Q: How does a binder cover a helical surface where aromatic and aliphatic side chains lie among charged ones? It has to bury the greasy groups without leaving the polar ones short of partners. Here the target is a phycobilisome protein from Alicyclobacillus, and the design is a 72-residue minibinder.

Target: MDAAEMEWARSVVESMYADHPELYDRYGERGREKCLEDNLHHVRHLRTCYELQDARFFVDYARWLDGILRAHGMETEHLLDNFRRMLDTVASVSSLSAAERTWYTSCLHQACEMLRVRQEG

Starting binder: LSPEKEKQFEELYNKYRKEFSKIQDTISKIVKELKESNELSEEEKEAIIQQLKKEYGQLIKKMQQEVRELLS

A: Each mutant is built on the running best, initially this starting binder, and compared with it. All structures and binding effects are computed rather than measured, so they may be mistaken.

Q: What comes of Glu6→Gln, Tyr13→Glu, Gln24→Lys and Gln64→Asp together?

A: The mutant underperforms badly in silico. Binder Tyr13 hydrogen-bonds to target Asp38 and rests against Trp64; glutamate trades these for target Lys34, Ile68 and His72. Lys24 keeps the hydrogen bond to target His45 but loses the one to Arg44, whose positive charge may repel it.

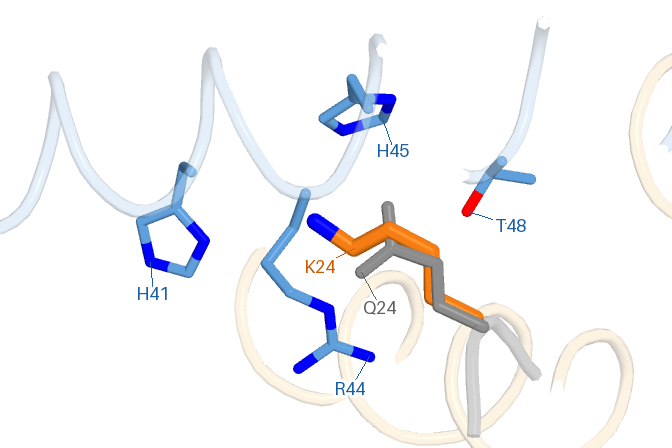
Gln24→Lys, old side chain gray and new orange, with target His41, Arg44, His45 and Thr48 in blue. Here and below, any dashes link polar atoms that lie close in one sampled model; a bond that most other predictions lack is treated as absent in the text.

Q: And Leu52→Met with Lys53→Tyr?

A: The calculation strongly disfavors the pair. Methionine only grazes the target's own Leu52, which the leucine lay against. Tyrosine hydrogen-bonds to target Asp60 but gives up lysine's salt bridge to Asp54, plausibly a poor exchange.

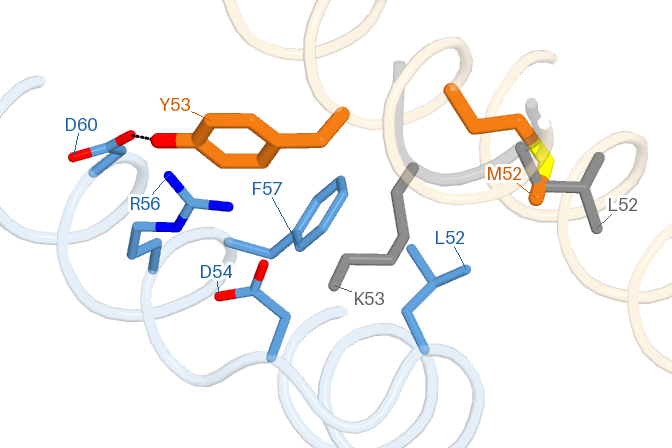
Lys53→Tyr and Leu52→Met beside target Leu52, Asp54, Phe57 and Asp60.

Q: How about Leu1→Tyr and Ser21→Tyr?

A: They make little difference in silico and are not kept. Position 1 still touches target Ala71. Tyr21 adds packing against target His41 and Arg44, perhaps offset by binder Arg17 losing its hydrogen bond to that histidine.

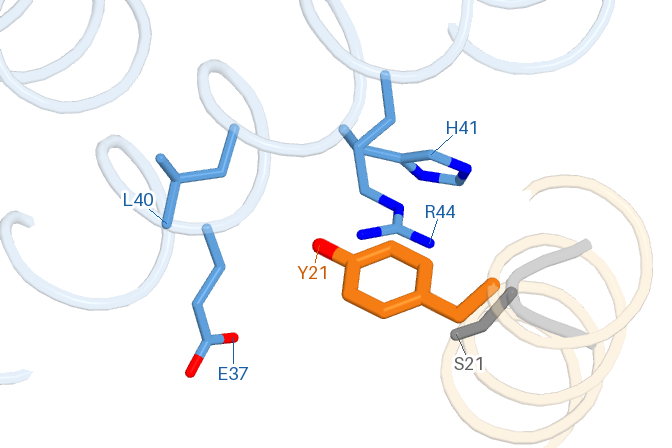
Ser21→Tyr near target His41 and Arg44.

Q: What about Glu6→Met with Ser21→Glu?

A: This mutant outperforms the start in silico and becomes the running best. Glu21 lies against target His41 and Arg44 in place of serine's hydrogen bond to Arg44, while position 6 still only brushes target His72. Binder Gln24 also loses its bond to that arginine, so the contacts do not clearly explain the gain.

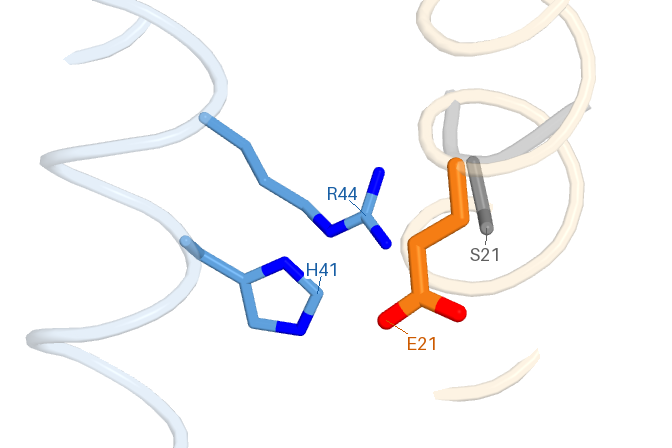
Ser21→Glu with target His41 and Arg44.

Q: How do Ile27→Ser and Lys53→Tyr fare?

A: They are heavily disfavored by the calculation. No reliable binding arrangement emerges, so the new contacts are unknown. Shrinking Ile27, which covers target Thr48 and Leu52, and removing the charged partner of target Asp54 may both contribute.

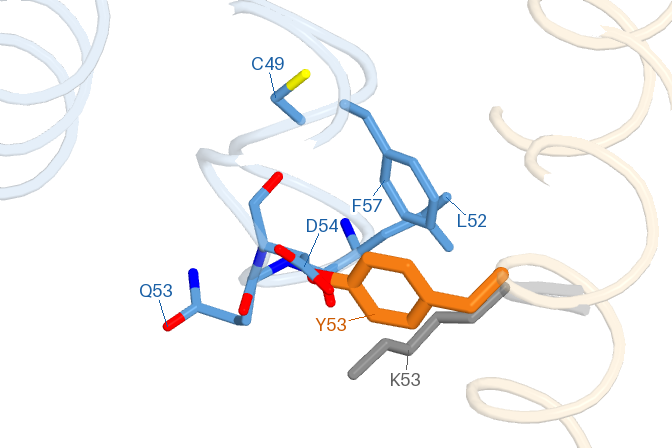
Lys53→Tyr, overlaid on the earlier design's pose, near target Leu52, Asp54 and Phe57.

Q: Suppose the mutations are Phe20→Thr, Glu21→Leu, Gln24→Asp and Tyr56→Asn?

A: That set underperforms by a wide margin in silico. Target His45 loses the packing of binder Phe20 and the hydrogen bonds of Gln24 and Tyr56, while positions 21 and 24 let go of target Arg44. Stripping the histidine of its partners is a likely cause.

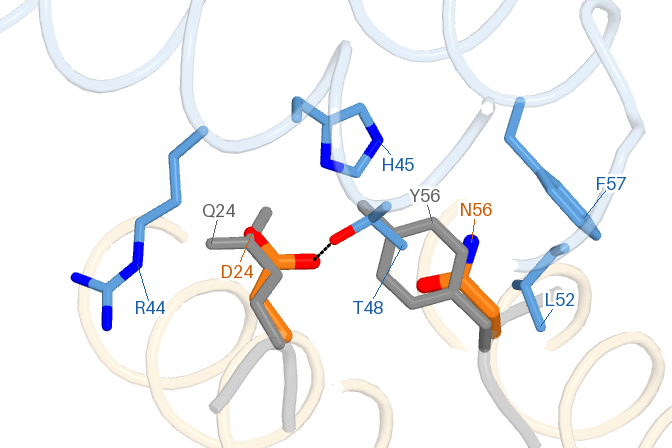
Tyr56→Asn and Gln24→Asp facing target Arg44, His45, Thr48, Leu52 and Phe57.

Q: And Leu1→Phe, Ile27→Leu, Tyr56→Thr and Gln64→Arg?

A: The calculation disfavors them sharply and cannot place the binder with confidence. Threonine is probably too short to span target His45, Thr48, Leu52 and Phe57 as Tyr56 does, though the other mutations may share the blame.

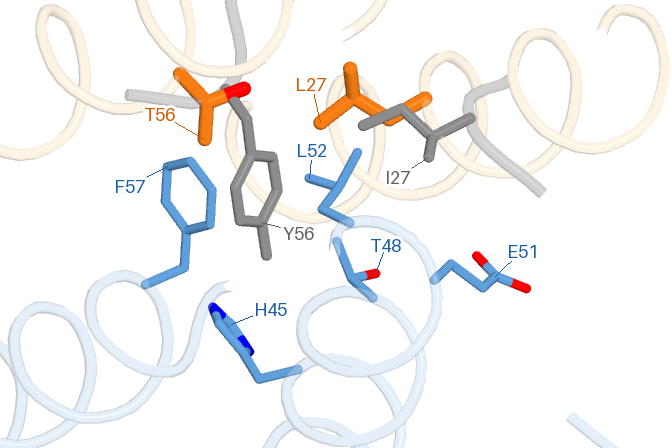
Tyr56→Thr and Ile27→Leu with target His45, Thr48, Leu52 and Phe57.

Q: What does Glu10→His do alone?

A: It comes out about level in silico, so Glu10 stays. Glutamate skims target His72, and histidine skims both that residue and target Lys34, suggesting a peripheral position.

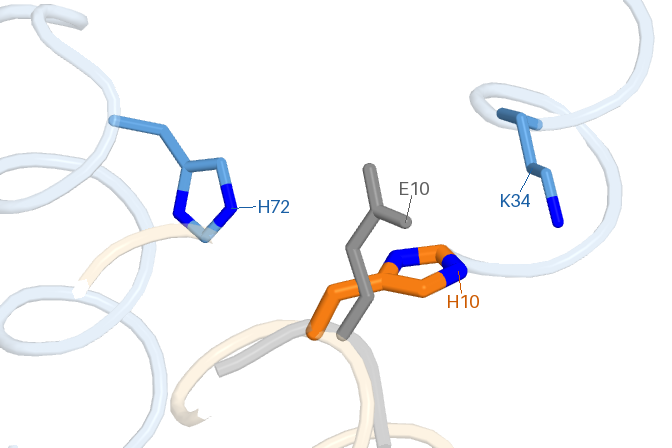
Glu10→His near target Lys34 and His72.

Q: And Val67→Phe?

A: The calculation favors it, and it joins the running best. Valine touches target Trp64 and Ile68; phenylalanine keeps both and also covers target Gly67. Glycine has no side chain, so it probably leaves a hollow on the helix that the larger residue can fill.

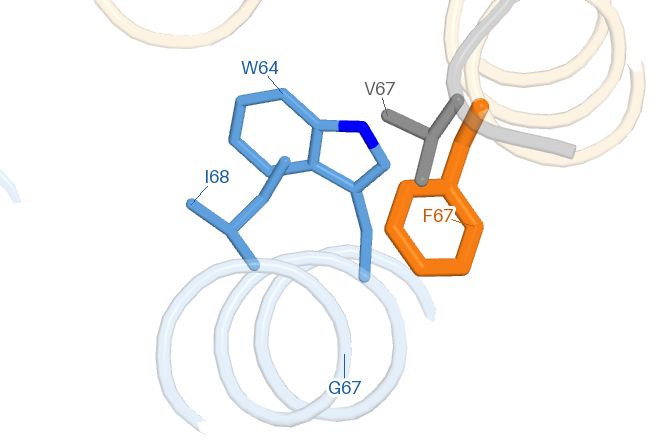
Val67→Phe with target Trp64, Gly67 and Ile68.

Q: What follows from Met6→Leu, Gln24→Phe, Lys53→Arg and Met63→Ala?

A: The result is roughly a tie in silico, and none is retained. Phe24 replaces a hydrogen bond to target His45 with packing. Arg53 loses the salt bridge to target Asp54 but bonds to the backbone of target Leu52. Leu6 and Ala63 keep their predecessors' partners, so the exchanges may balance.

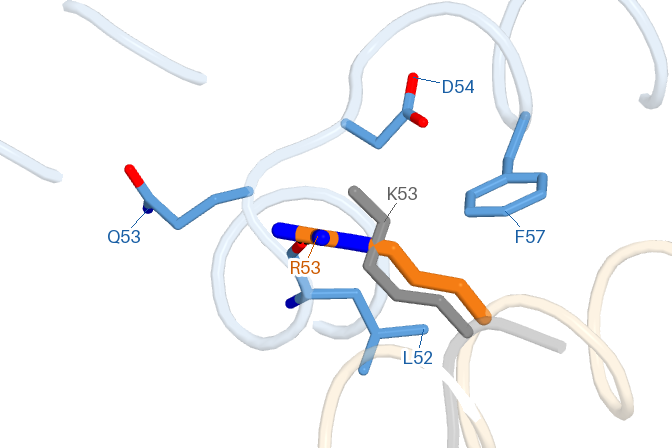
Lys53→Arg beside target Leu52, Asp54 and Phe57.

Q: How about Tyr13→Trp, Gln24→Leu, Gly57→Trp and Met63→Tyr?

A: In silico, this mutant greatly underperforms the running best. Trp57 gains contact with target Phe57 and Asp60, but positions 13 and 24 lose their hydrogen bonds to target Asp38 and His45. Those losses, or the added bulk, may be responsible.

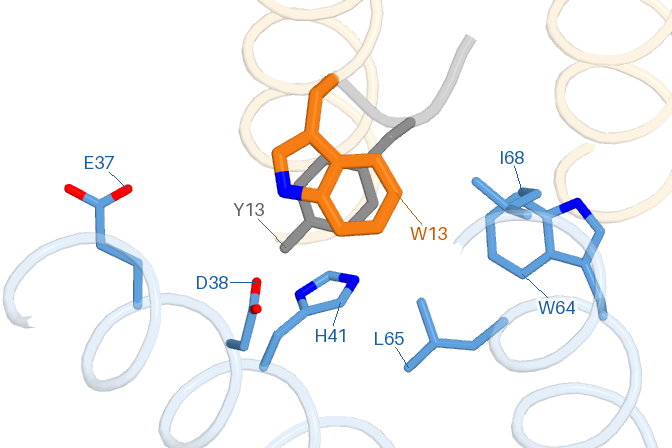
Tyr13→Trp among target Asp38, Trp64, Leu65 and Ile68.

Q: What of Tyr13→Leu with Gln24→Asp?

A: The pair is disfavored by the calculation. Leu13 still packs against target Trp64, and Asp24 bonds to target Thr48, but the hydrogen bonds to target Asp38 and His45 again disappear. New salt bridges from binder Arg17 and Glu21 apparently fail to compensate.

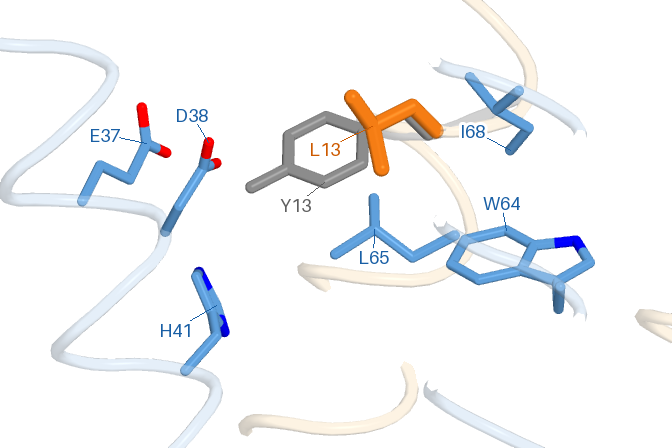
Tyr13→Leu among target Asp38, Trp64, Leu65 and Ile68.

Q: And Phe9→Gln with Lys53→His?

A: These underperform severely in silico, with no dependable model of the complex. In the running best, Phe9 touches target Ala71 and Lys53 pairs with target Asp54. A polar glutamine and a shorter, mostly neutral histidine may serve those roles poorly.

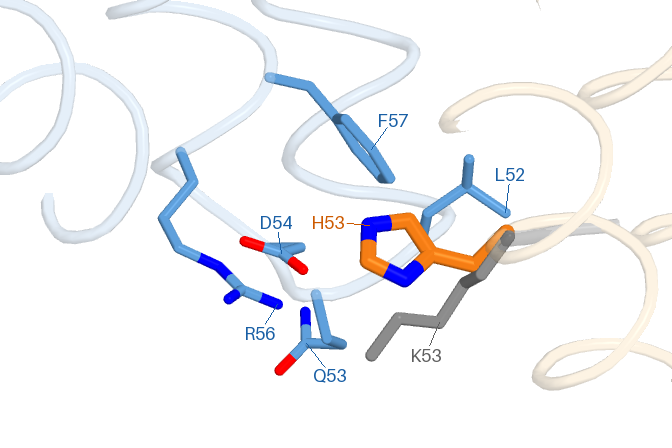
Lys53→His, superimposed on the earlier design's pose, near target Leu52, Asp54 and Phe57.

Q: What happens with just Phe20→His?

A: It underperforms in silico. Either ring lies against target His45, so the greater polarity of histidine may be the drawback. Contacts also shift elsewhere, with binder Tyr13 leaving target Leu65.

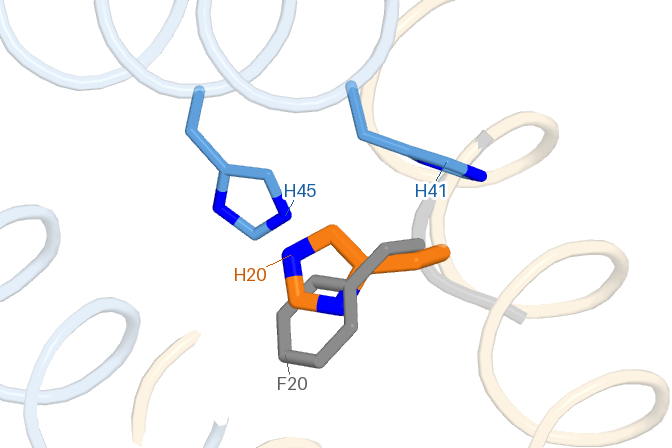
Phe20→His beside target His41 and His45.

Q: How do Met6→Leu, Phe9→Leu, Arg17→Asn and Gln24→His compare?

A: The calculation disfavors this combination. Leu9 picks up target Ile68 and His72, but Leu6 lacks methionine's backbone hydrogen bond to that histidine. Asn17 drops a salt bridge to target Glu37, and His24 bonds to target Arg44 and Thr48 instead of His45. No single loss can be blamed.

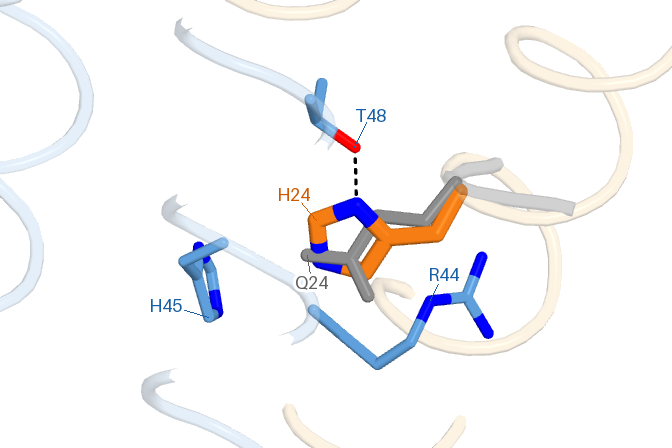
Gln24→His with target Arg44, His45 and Thr48.

Q: And Ile60→Leu with Phe67→Ile?

A: This mutant underperforms the running best in silico. Binder position 60 moves from target Asp60 to Phe57 and Tyr61. Ile67, branched near the backbone like valine, no longer covers target Gly67, which may account for part of the decline.

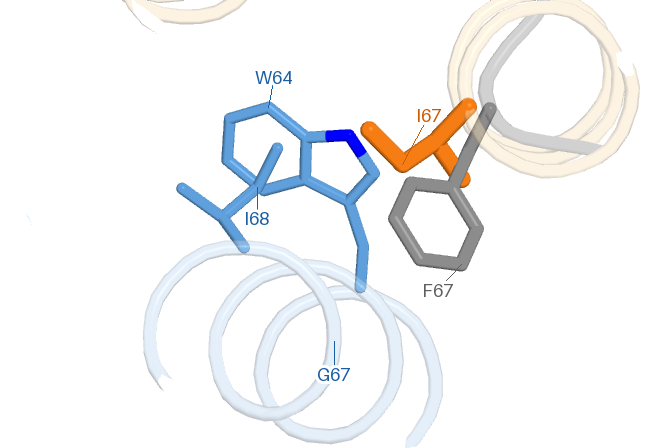
Phe67→Ile with target Trp64, Gly67 and Ile68.

Q: What does Glu21→Ile change?

A: The calculation is essentially indifferent, and Glu21 remains. Isoleucine keeps the contact with target Arg44 and adds His41, so a negative charge seems unnecessary here.

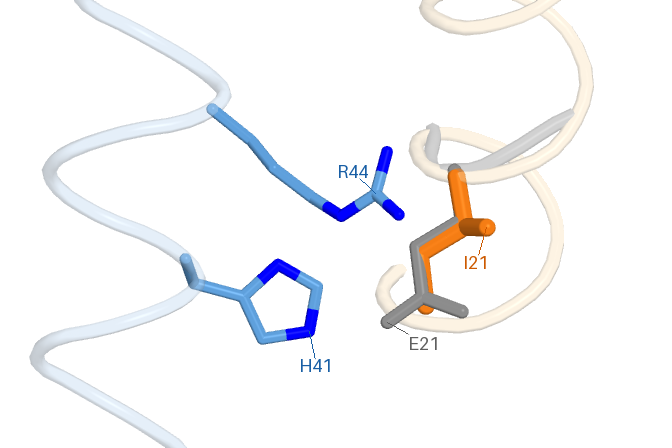
Glu21→Ile near target His41 and Arg44.

Q: What about Phe9→Leu, Arg17→Asn, Met63→Gly and Phe67→Leu?

A: Together they outperform the running best in silico and take its place. Leu9 reaches target Ile68 and His72 as well as Ala71, and Leu67 preserves coverage of target Gly67. Asn17 gives up the salt bridge to target Glu37 and touches Trp64. Gly63 swaps packing on that tryptophan for a backbone hydrogen bond, while binder Leu12 and Phe20 settle against it. This repacking may explain the gain, but the credit belongs to the group.

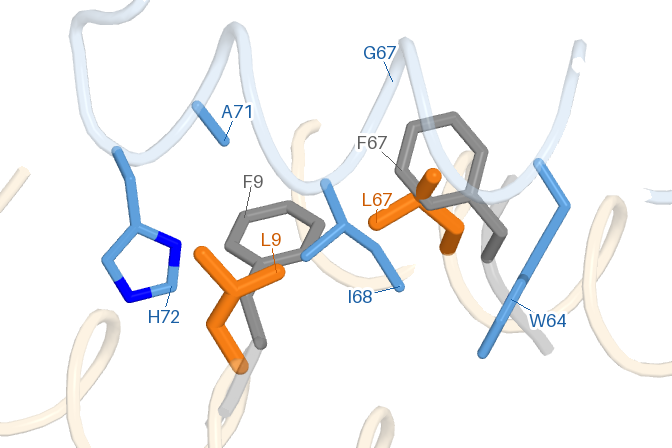
Phe67→Leu and Phe9→Leu with target Trp64, Gly67, Ile68, Ala71 and His72.

Q: And Leu12→Phe?

A: It performs about the same in silico, so Leu12 stays. The ring keeps contact with target Trp64 and adds Ile68, with no evident predicted benefit.

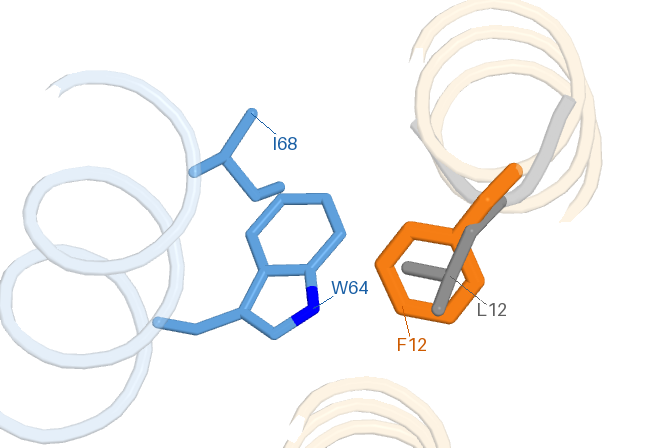
Leu12→Phe beside target Trp64 and Ile68.

Q: Which design ranks highest overall?

A: The one carrying Glu6→Met, Phe9→Leu, Arg17→Asn, Ser21→Glu, Met63→Gly and Val67→Leu. It far outperforms the start in silico, and its interface is confidently predicted.

Its sequence: LSPEKMKQLEELYNKYNKEFEKIQDTISKIVKELKESNELSEEEKEAIIQQLKKEYGQLIKKGQQELRELLS

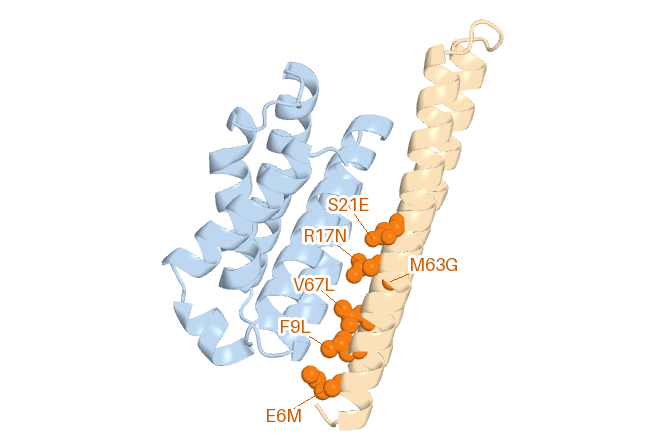
The final complex, with the target pale blue, the binder pale orange and side chains that differ from the start as orange spheres.

Q: So what does this target want from a binder?

A: The predictions favor nonpolar cover over target Trp64, Gly67, Ile68 and Ala71, supplied here by binder residues including Leu9, Leu12, Tyr16 and Leu67. At binder position 67, phenylalanine and leucine reach the target's glycine, whereas valine and isoleucine fall short.

They also favor combining packing with polar partners: binder Tyr13 for target Asp38, and binder Phe20, Gln24 and Tyr56 around target His45. Binder position 53 appears to suit a long, positive side chain, lysine or arginine, beside target Leu52 and Phe57. Binder positions 10 and 21 look more tolerant.

The changes to avoid, by these predictions, are polar replacements for Phe20, short ones for Tyr56, rings at 53 and the loss of Tyr13. The preferences at 20 and 67 have support from single mutations; those at 13, 24, 53 and 56 are inferred from combinations and are less certain.